User: A leucine, directly after two acidic residues, stands out at one end of a mostly helical site on the ribosomal-processing cysteine protease Prp from an unclassified Spiroplasma. What does a 92-residue minibinder need to bind there?

The target is: MVKAKIFKKENKINSFVISGHANLKDHGEDLVCAAITGIVSGSLNALDIKFNKNIEINVDANRIEIKVIIEDNLLNHLLEFMIIQLETIEVQYPKNFKIERMI

The starting binder is: NPGLSPEEREYQPILRPVATAAALAVWGFVRHASRRLRRESPPGDPRAERKVRRLRKWLLDQVESLSRSADNPELLEAIKRLDAAEEAAARQ

Advisor: We can compare each variant with the template, meaning the best design so far. All structures and outcomes here are computed predictions, so real binding may differ.

User: The starting binder has no reliable pose, so its Arg36 in helix 1 and Leu66 in helix 2 have no assignable contacts. Would the R36K, L66I variant outcompete it for the target?

Advisor: No, it is predicted to lose. Both substitutions are conservative, keeping a positive charge and a hydrophobic side chain. The variant also lacks a dependable pose, so contacts cannot explain the drop.

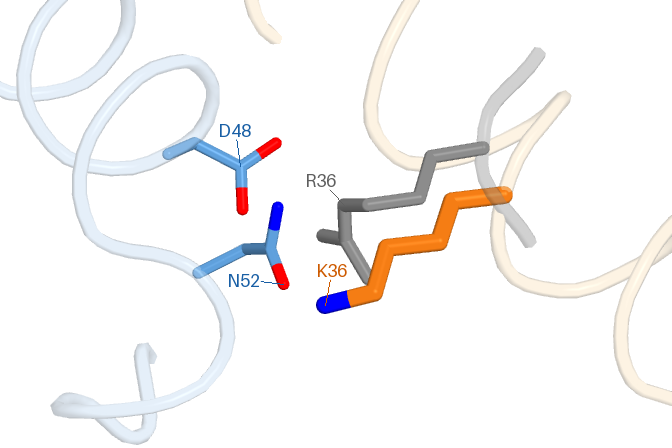
R36K is shown with target Asp48 and Asn52, with the old side chain gray, the new one orange and target residues blue. Throughout, dashed lines are the polar contacts of just the one model drawn; some don't hold up in repeat predictions, and the text doesn't count them.

User: Binder Ala25, in helix 1, likewise has no defined partner. A25N: keep or toss, binding-wise?

Advisor: Keep; predicted binding improves, and this becomes the template. The binder now settles into a pose where Asn25 hydrogen-bonds to the backbone of target Gly38 and rests against Ser41 and Gly42. Glycines leave a helix backbone exposed, which probably suits a short amide able to reach it.

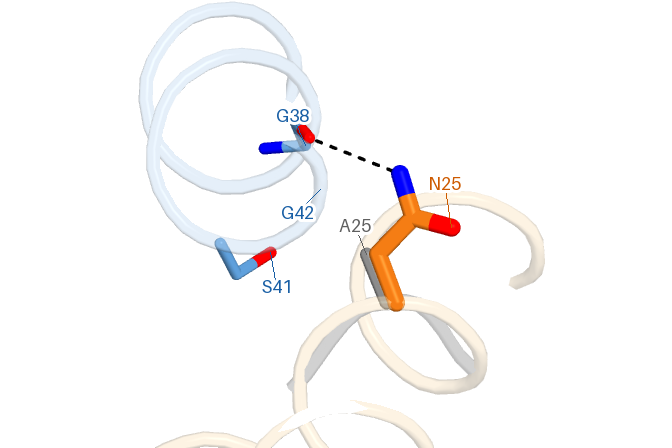
A25N is shown with target Gly38, Ser41 and Gly42.

User: In binder helix 1, Gln12 has no lasting contact, Ile14 leans on target Leu31, and Gly28 grazes target Asn45. Assuming the Q12L, I14R, G28A variant were built, would it beat the template?

Advisor: Most likely yes, by the prediction, and all three carry forward. Leu12 stays off the target, Arg14 only brushes Leu31, and Ala28 still grazes Asn45. These contacts do not explain the gain. Alanine may steady the helix better than glycine, but no substitution is isolated.

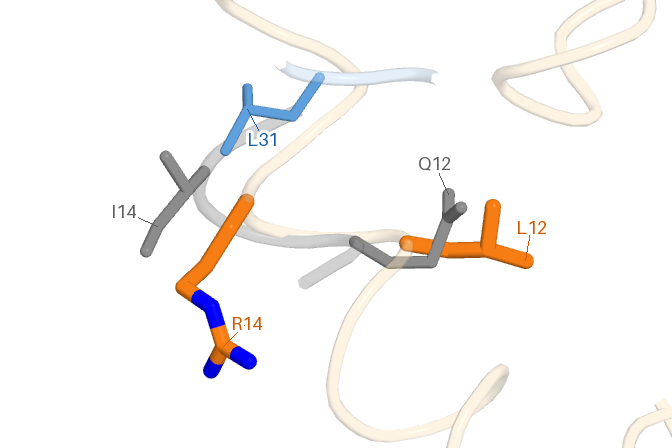
I14R and Q12L are shown with target Leu31.

User: Binder Tyr11 skims target Gly28, Asp30 and Leu31, and Leu15 lies against the latter two. In helix 2, Trp58 covers target Val59, Asp60 and Ile64 and bonds to the Asp60 backbone, while Gln62 bonds to the backbone of target Ala61. What happens to binding with Y11R, L15F, W58L and Q62L?

Advisor: It is predicted to fall sharply, leaving no reliable pose. Leucine side chains cannot make either hydrogen bond, and the broad tryptophan ring is gone. That may contribute, though the helix 1 substitutions could matter too.

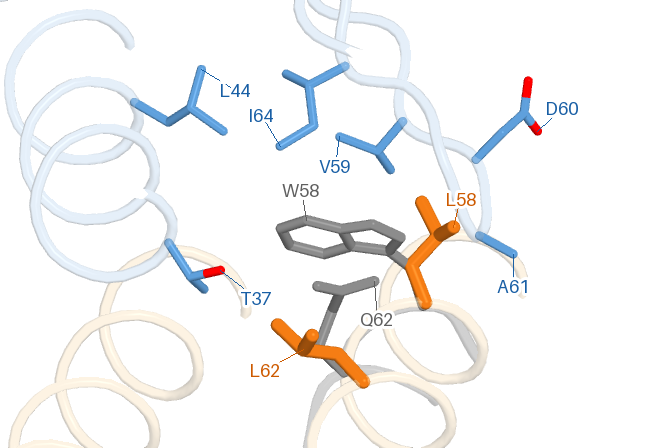
W58L and Q62L are overlaid on the template's pose with target Thr37, Leu44, Val59, Asp60, Ala61 and Ile64.

User: Binder Val26 sits against target Ser41. Is V26S a neutral change as far as binding goes?

Advisor: No, it is predicted to be detrimental. Ser26 hydrogen-bonds to Ser41, but binder Trp58 loses its bond to the target Asp60 backbone. In this template, the new bond may not repay the lost bond and valine's packing.

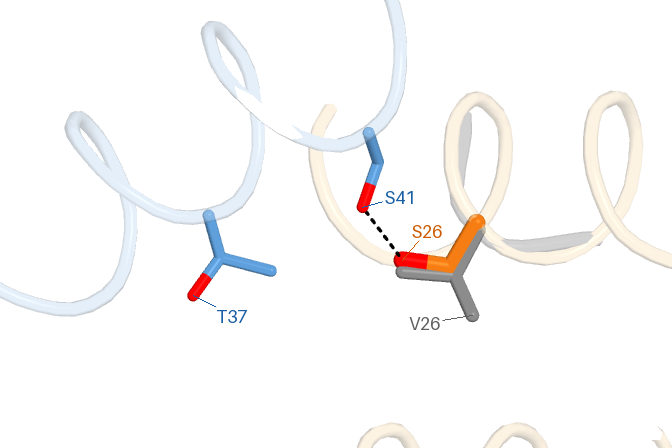
V26S is shown with target Thr37 and Ser41.

User: Neither binder Pro17 in helix 1 nor Val63 in helix 2 touches the target consistently. Is P17V with V63A harmful or helpful to the complex?

Advisor: Helpful, as modelled, so the pair joins the template. Neither new residue engages the target. Replacing proline may make helix 1 more regular, and alanine favors a helix more than valine does, so the benefit could lie within the binder.

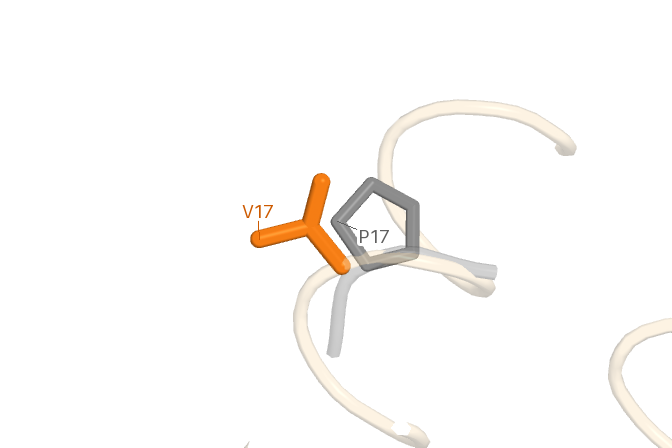
P17V is shown, with no target residue near enough to draw.

User: Binder Ala33 just reaches target Asp48, while the binder's own Ala48, in helix 2, has no stable contact. Would the A33K, A48V variant outcompete the template?

Advisor: No, it is expected to lose. Lys33 lies against target Asp48 and forms a salt bridge, while Val48 stays clear of the target. The contacts look favorable and do not explain the loss, which could come from either substitution.

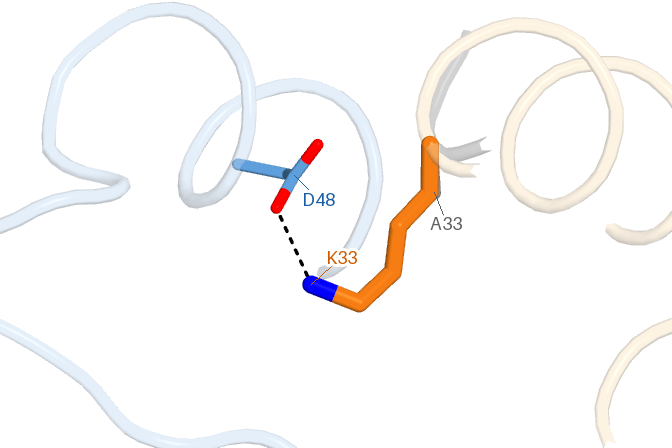
A33K is shown with target Asp48.

User: Binder Ala22 rests on target Thr37, and Val26 on target Ser41. A22I with V26K: keep or toss?

Advisor: Toss; predicted binding worsens greatly, and the pose becomes uncertain. Both positions neighbor binder Asn25, so larger side chains may hold helix 1 too far from the target backbone. Their separate effects are unknown.

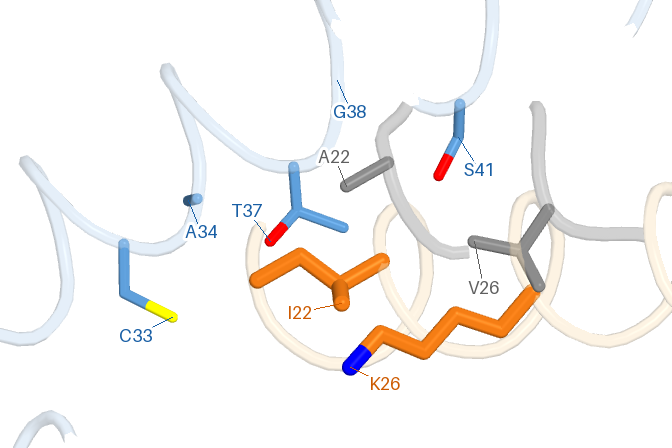
A22I and V26K are shown with target Cys33, Ala34, Thr37, Gly38 and Ser41.

User: Take binder Ala33 again, with its faint contact to target Asp48. If A33K alone were built, would it beat the template?

Advisor: Probably not; it is predicted to fall short. The salt bridge to Asp48 returns, so lysine is unfavorable even without A48V. Perhaps it competes with binder Arg36, which already pairs with that aspartate, and crowds positive charges together.

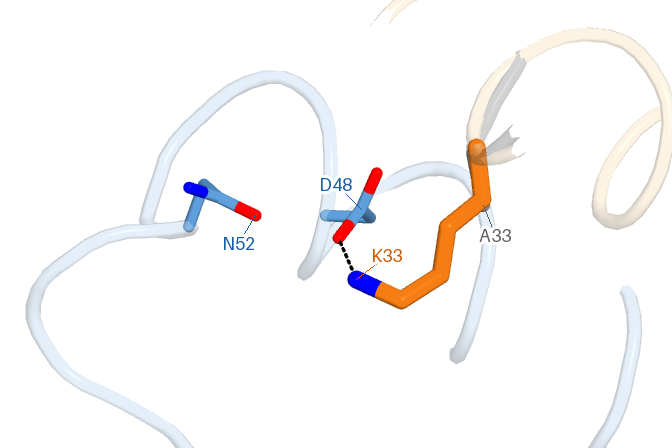
A33K is shown with target Asp48 and Asn52.

User: Binder Leu15 meets target Asp30 and Leu31, Ala22 meets Thr37, Asn25 bonds to Gly38, and Glu40 grazes Asn52. What happens to binding with L15Q, A22F, N25F and E40D?

Advisor: It likely drops steeply, and the prediction finds no settled pose. Two phenyl rings probably cannot fit where the helices approach closely, and Phe25 cannot supply asparagine's hydrogen bond. Gln15 also gives up hydrophobic surface, so the blame may be shared.

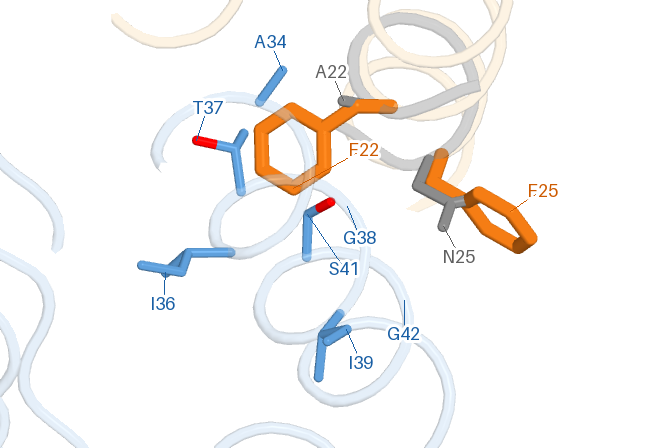
N25F and A22F are overlaid on the template's pose with target residues including Thr37, Gly38, Ser41 and Gly42.

User: Binder Arg36 lies along target Asp48 and Asn52, making a salt bridge to the former, while binder Ser65 has no regular partner. Is R36Q with S65N neutral?

Advisor: No, it is computed to be very detrimental. Gln36 only skims Asn52, and Asn65 finds no partner. Losing arginine's charge and reach is the likeliest cause, although R36Q is not tested alone.

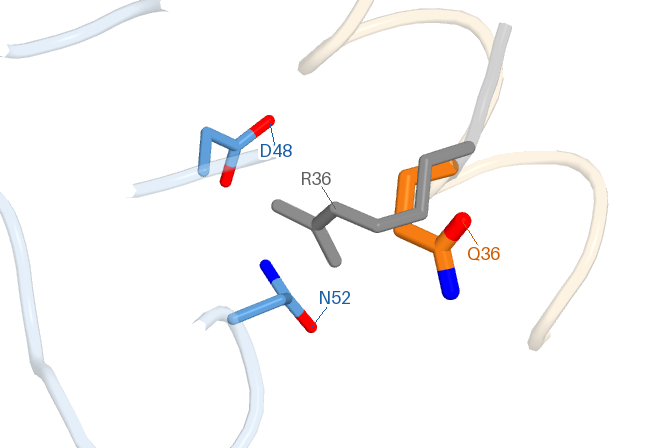
R36Q is shown with target Asp48 and Asn52.

User: Binder Asn25 engages target Gly38, Ser41 and Gly42, whereas Arg68 stays off the target. Is N25A with R68E harmful or helpful?

Advisor: Very harmful, in the prediction. Ala25 retains only the Ser41 contact, and Glu68 makes no lasting one. R68E may contribute, but together with the earlier gain from A25N alone, this suggests that asparagine's backbone bond and close fit anchor the binder.

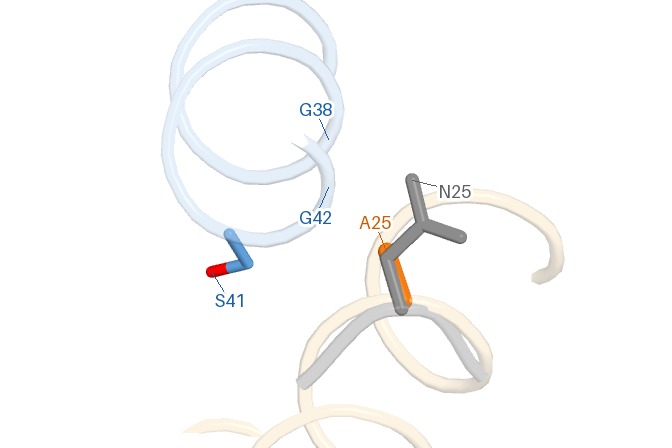
N25A is shown with target Gly38, Ser41 and Gly42.

User: Binder Pro13 and Ala21 lack stable contacts, Val26 touches target Ser41, and Gln62 bonds to the target Ala61 backbone. Would the P13A, A21V, V26S, Q62T variant outcompete the template?

Advisor: Yes, it is predicted to, and it becomes the template. Ala13 and Val21 stay off the target, Ser26 hydrogen-bonds to Ser41, and Thr62 brushes target Thr37. Binder Trp58 loses both its bond and its packing with target Asp60, so the contacts offer no clear explanation. Since V26S alone is unfavorable in an earlier template, its setting probably matters; removing another helix proline may help.

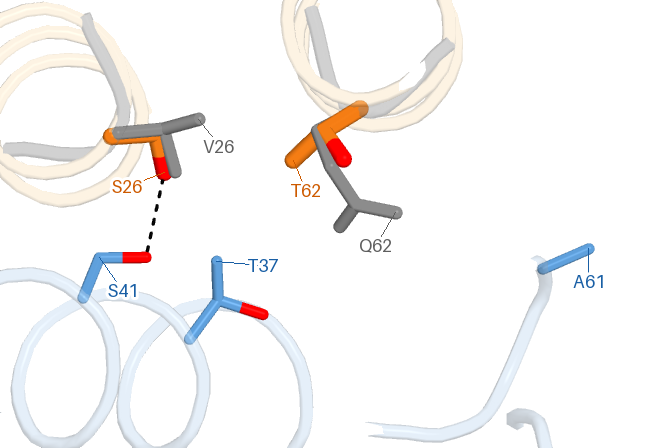
V26S and Q62T are shown with target Thr37, Ser41 and Ala61.

User: In binder helix 2, Leu66 sits on target Ala34 and Ser69 on target Asp30. L66V with S69E: keep or toss?

Advisor: Toss; modelled binding is much worse. Val66 no longer holds contact, Glu69 lies against target Leu24 and Asp30, and binder Tyr11 loses a hydrogen bond to the target Leu31 backbone. Valine is probably too short, and glutamate may repel Asp30.

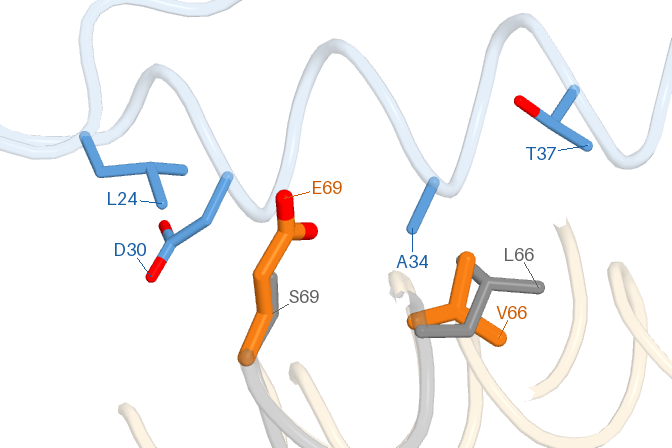
S69E and L66V are shown with target Leu24, Asp30, Ala34 and Thr37.

User: Binder Tyr11 covers target Gly28 and Leu31 while making that backbone bond, and Arg14 grazes Leu31. Binder Val18 nestles among target Leu31, Ala34 and Ala35, and Ser69 meets Asp30. Assuming the Y11D, R14I, V18I, S69Q variant were built, would it beat the template?

Advisor: Probably not; it is predicted to fall far short. Asp11 loses tyrosine's contacts, Ile14 and Ile18 keep the same partners, and Gln69 touches target Leu24 and Asp30. Y11D is the leading suspect, though unproven, since it removes a ring and adds negative charge near target Glu29 and Asp30.

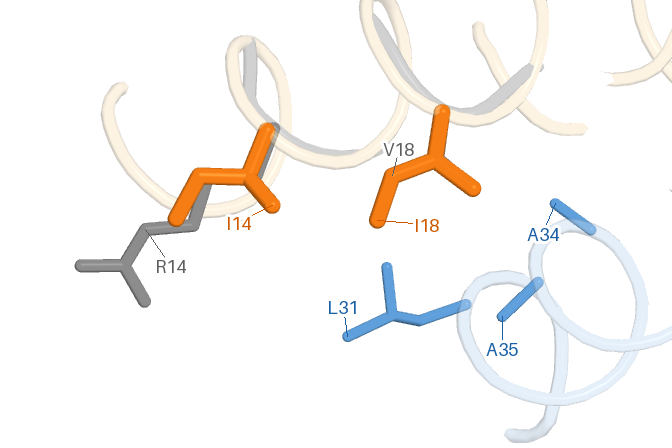
V18I and R14I are shown with target Leu31, Ala34 and Ala35.

User: Binder Trp27 in helix 1 and Asn72 in a loop make no persistent target contact. What happens to binding with W27F and N72D?

Advisor: It is expected to stay about the same, and the template is unchanged. Phe27 and Asp72 also remain outside the interface, which probably explains the tolerance.

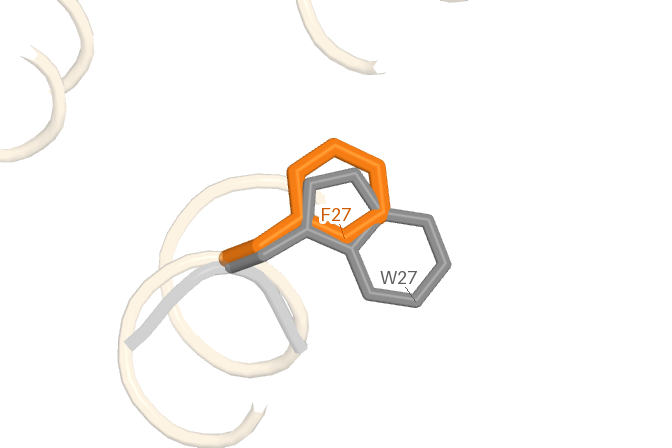
W27F is shown, with no target residue near enough to draw.

User: In the current template, binder Ala33 still only brushes target Asp48. Is A33K neutral here?

Advisor: No, it is again predicted to be detrimental. Lys33 makes its salt bridge, and binder Ser65 gains a hydrogen bond to the backbone of target Ala22, but binder Phe29 loses contact with Asp48. Lysine may disturb an aspartate that already has enough partners.

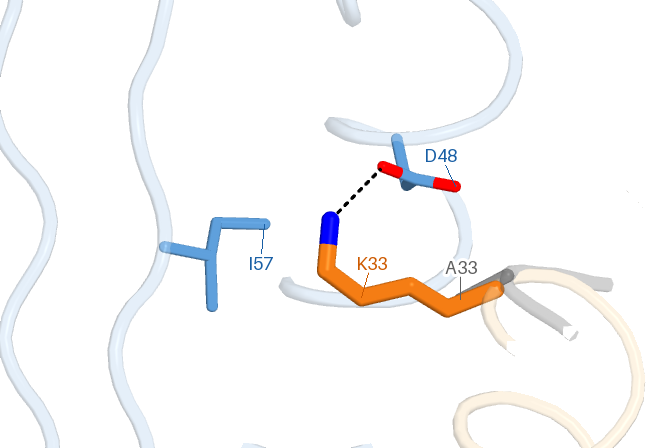
A33K is shown with target Asp48 and Ile57.

User: Binder Phe29 spans target Leu44, Asn45, Asp48 and Ile57. Binder Tyr11 holds target Gly28 and Leu31, while Arg14 and Leu55 skim target Leu31 and Val59, respectively. Is the Y11F, R14H, F29K, L55V combination harmful or helpful?

Advisor: Severely harmful, as modelled, with no trustworthy pose left. Lys29 would put a charge against a partly hydrophobic patch, and Phe11 lacks tyrosine's hydrogen-bonding hydroxyl. Either could matter, but the four substitutions cannot be separated.

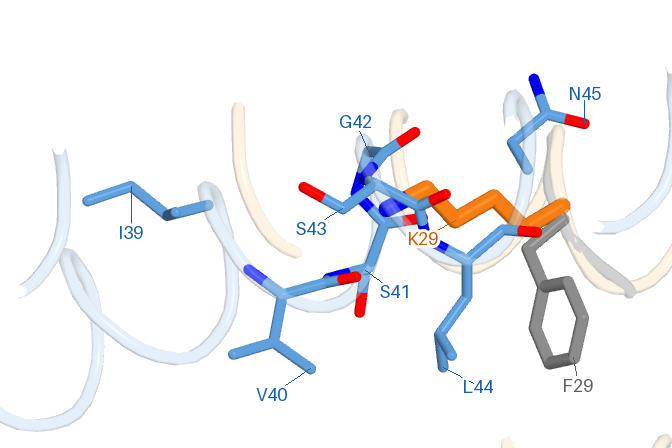
F29K is overlaid on the template's pose with target residues including Ser41, Gly42, Leu44 and Asn45.

User: Which design is best overall?

Advisor: It is the template that takes in P13A, A21V, V26S and Q62T on top of A25N, Q12L, I14R, G28A, P17V and V63A. It has a confidently modelled interface and is predicted to bind far better than the start.

Its sequence is: NPGLSPEEREYLARLRVVATVAALNSWAFVRHASRRLRRESPPGDPRAERKVRRLRKWLLDTAESLSRSADNPELLEAIKRLDAAEEAAARQ

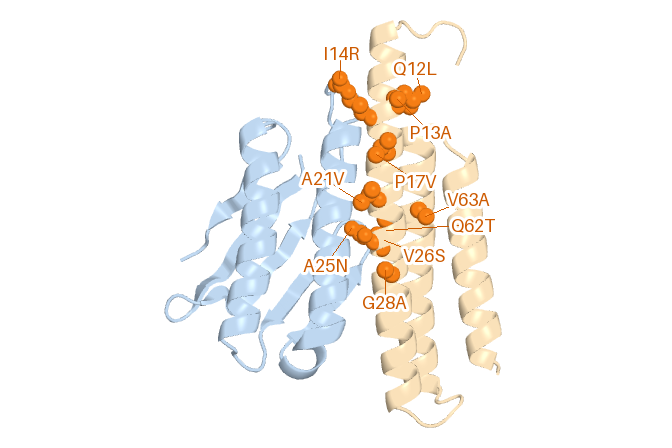
The final complex is shown with the target pale blue, the binder pale orange and side chains that differ from the start as orange spheres.

User: What does this target want from a binder?

Advisor: The predictions favor a binder helix lying close along the target's glycine-bearing helix. At its center, Asn25 bonds to the target Gly38 backbone, the only gain traced to a single substitution. Small binder residues flank it, Ala22 against target Thr37 and Ser26 against Ser41, though serine is no improvement by itself.

At one end, the favored design surrounds target Leu31 with a hydrogen-bonding aromatic, Tyr11, and hydrophobic Leu15 and Val18. At the other, aromatic Phe29 covers target Leu44 and Ile57, while His32 hydrogen-bonds to target Asp48 and Arg36 supplies the opposite charge. Helix 2 adds bulky Trp58 on target Val59 and Ile64, Leu66 on Ala34, and small, neutral Ser69 beside Asp30. Away from the interface, replacing helix prolines accompanies predicted gains.

The predictions disfavor lysine at binder position 33 despite its salt bridge. On the weaker evidence of combined substitutions, they also argue against bulk at 22, 25 and 26, acidic residues at 11 or 69, charge at 29, and shorter side chains at 36, 58 or 66.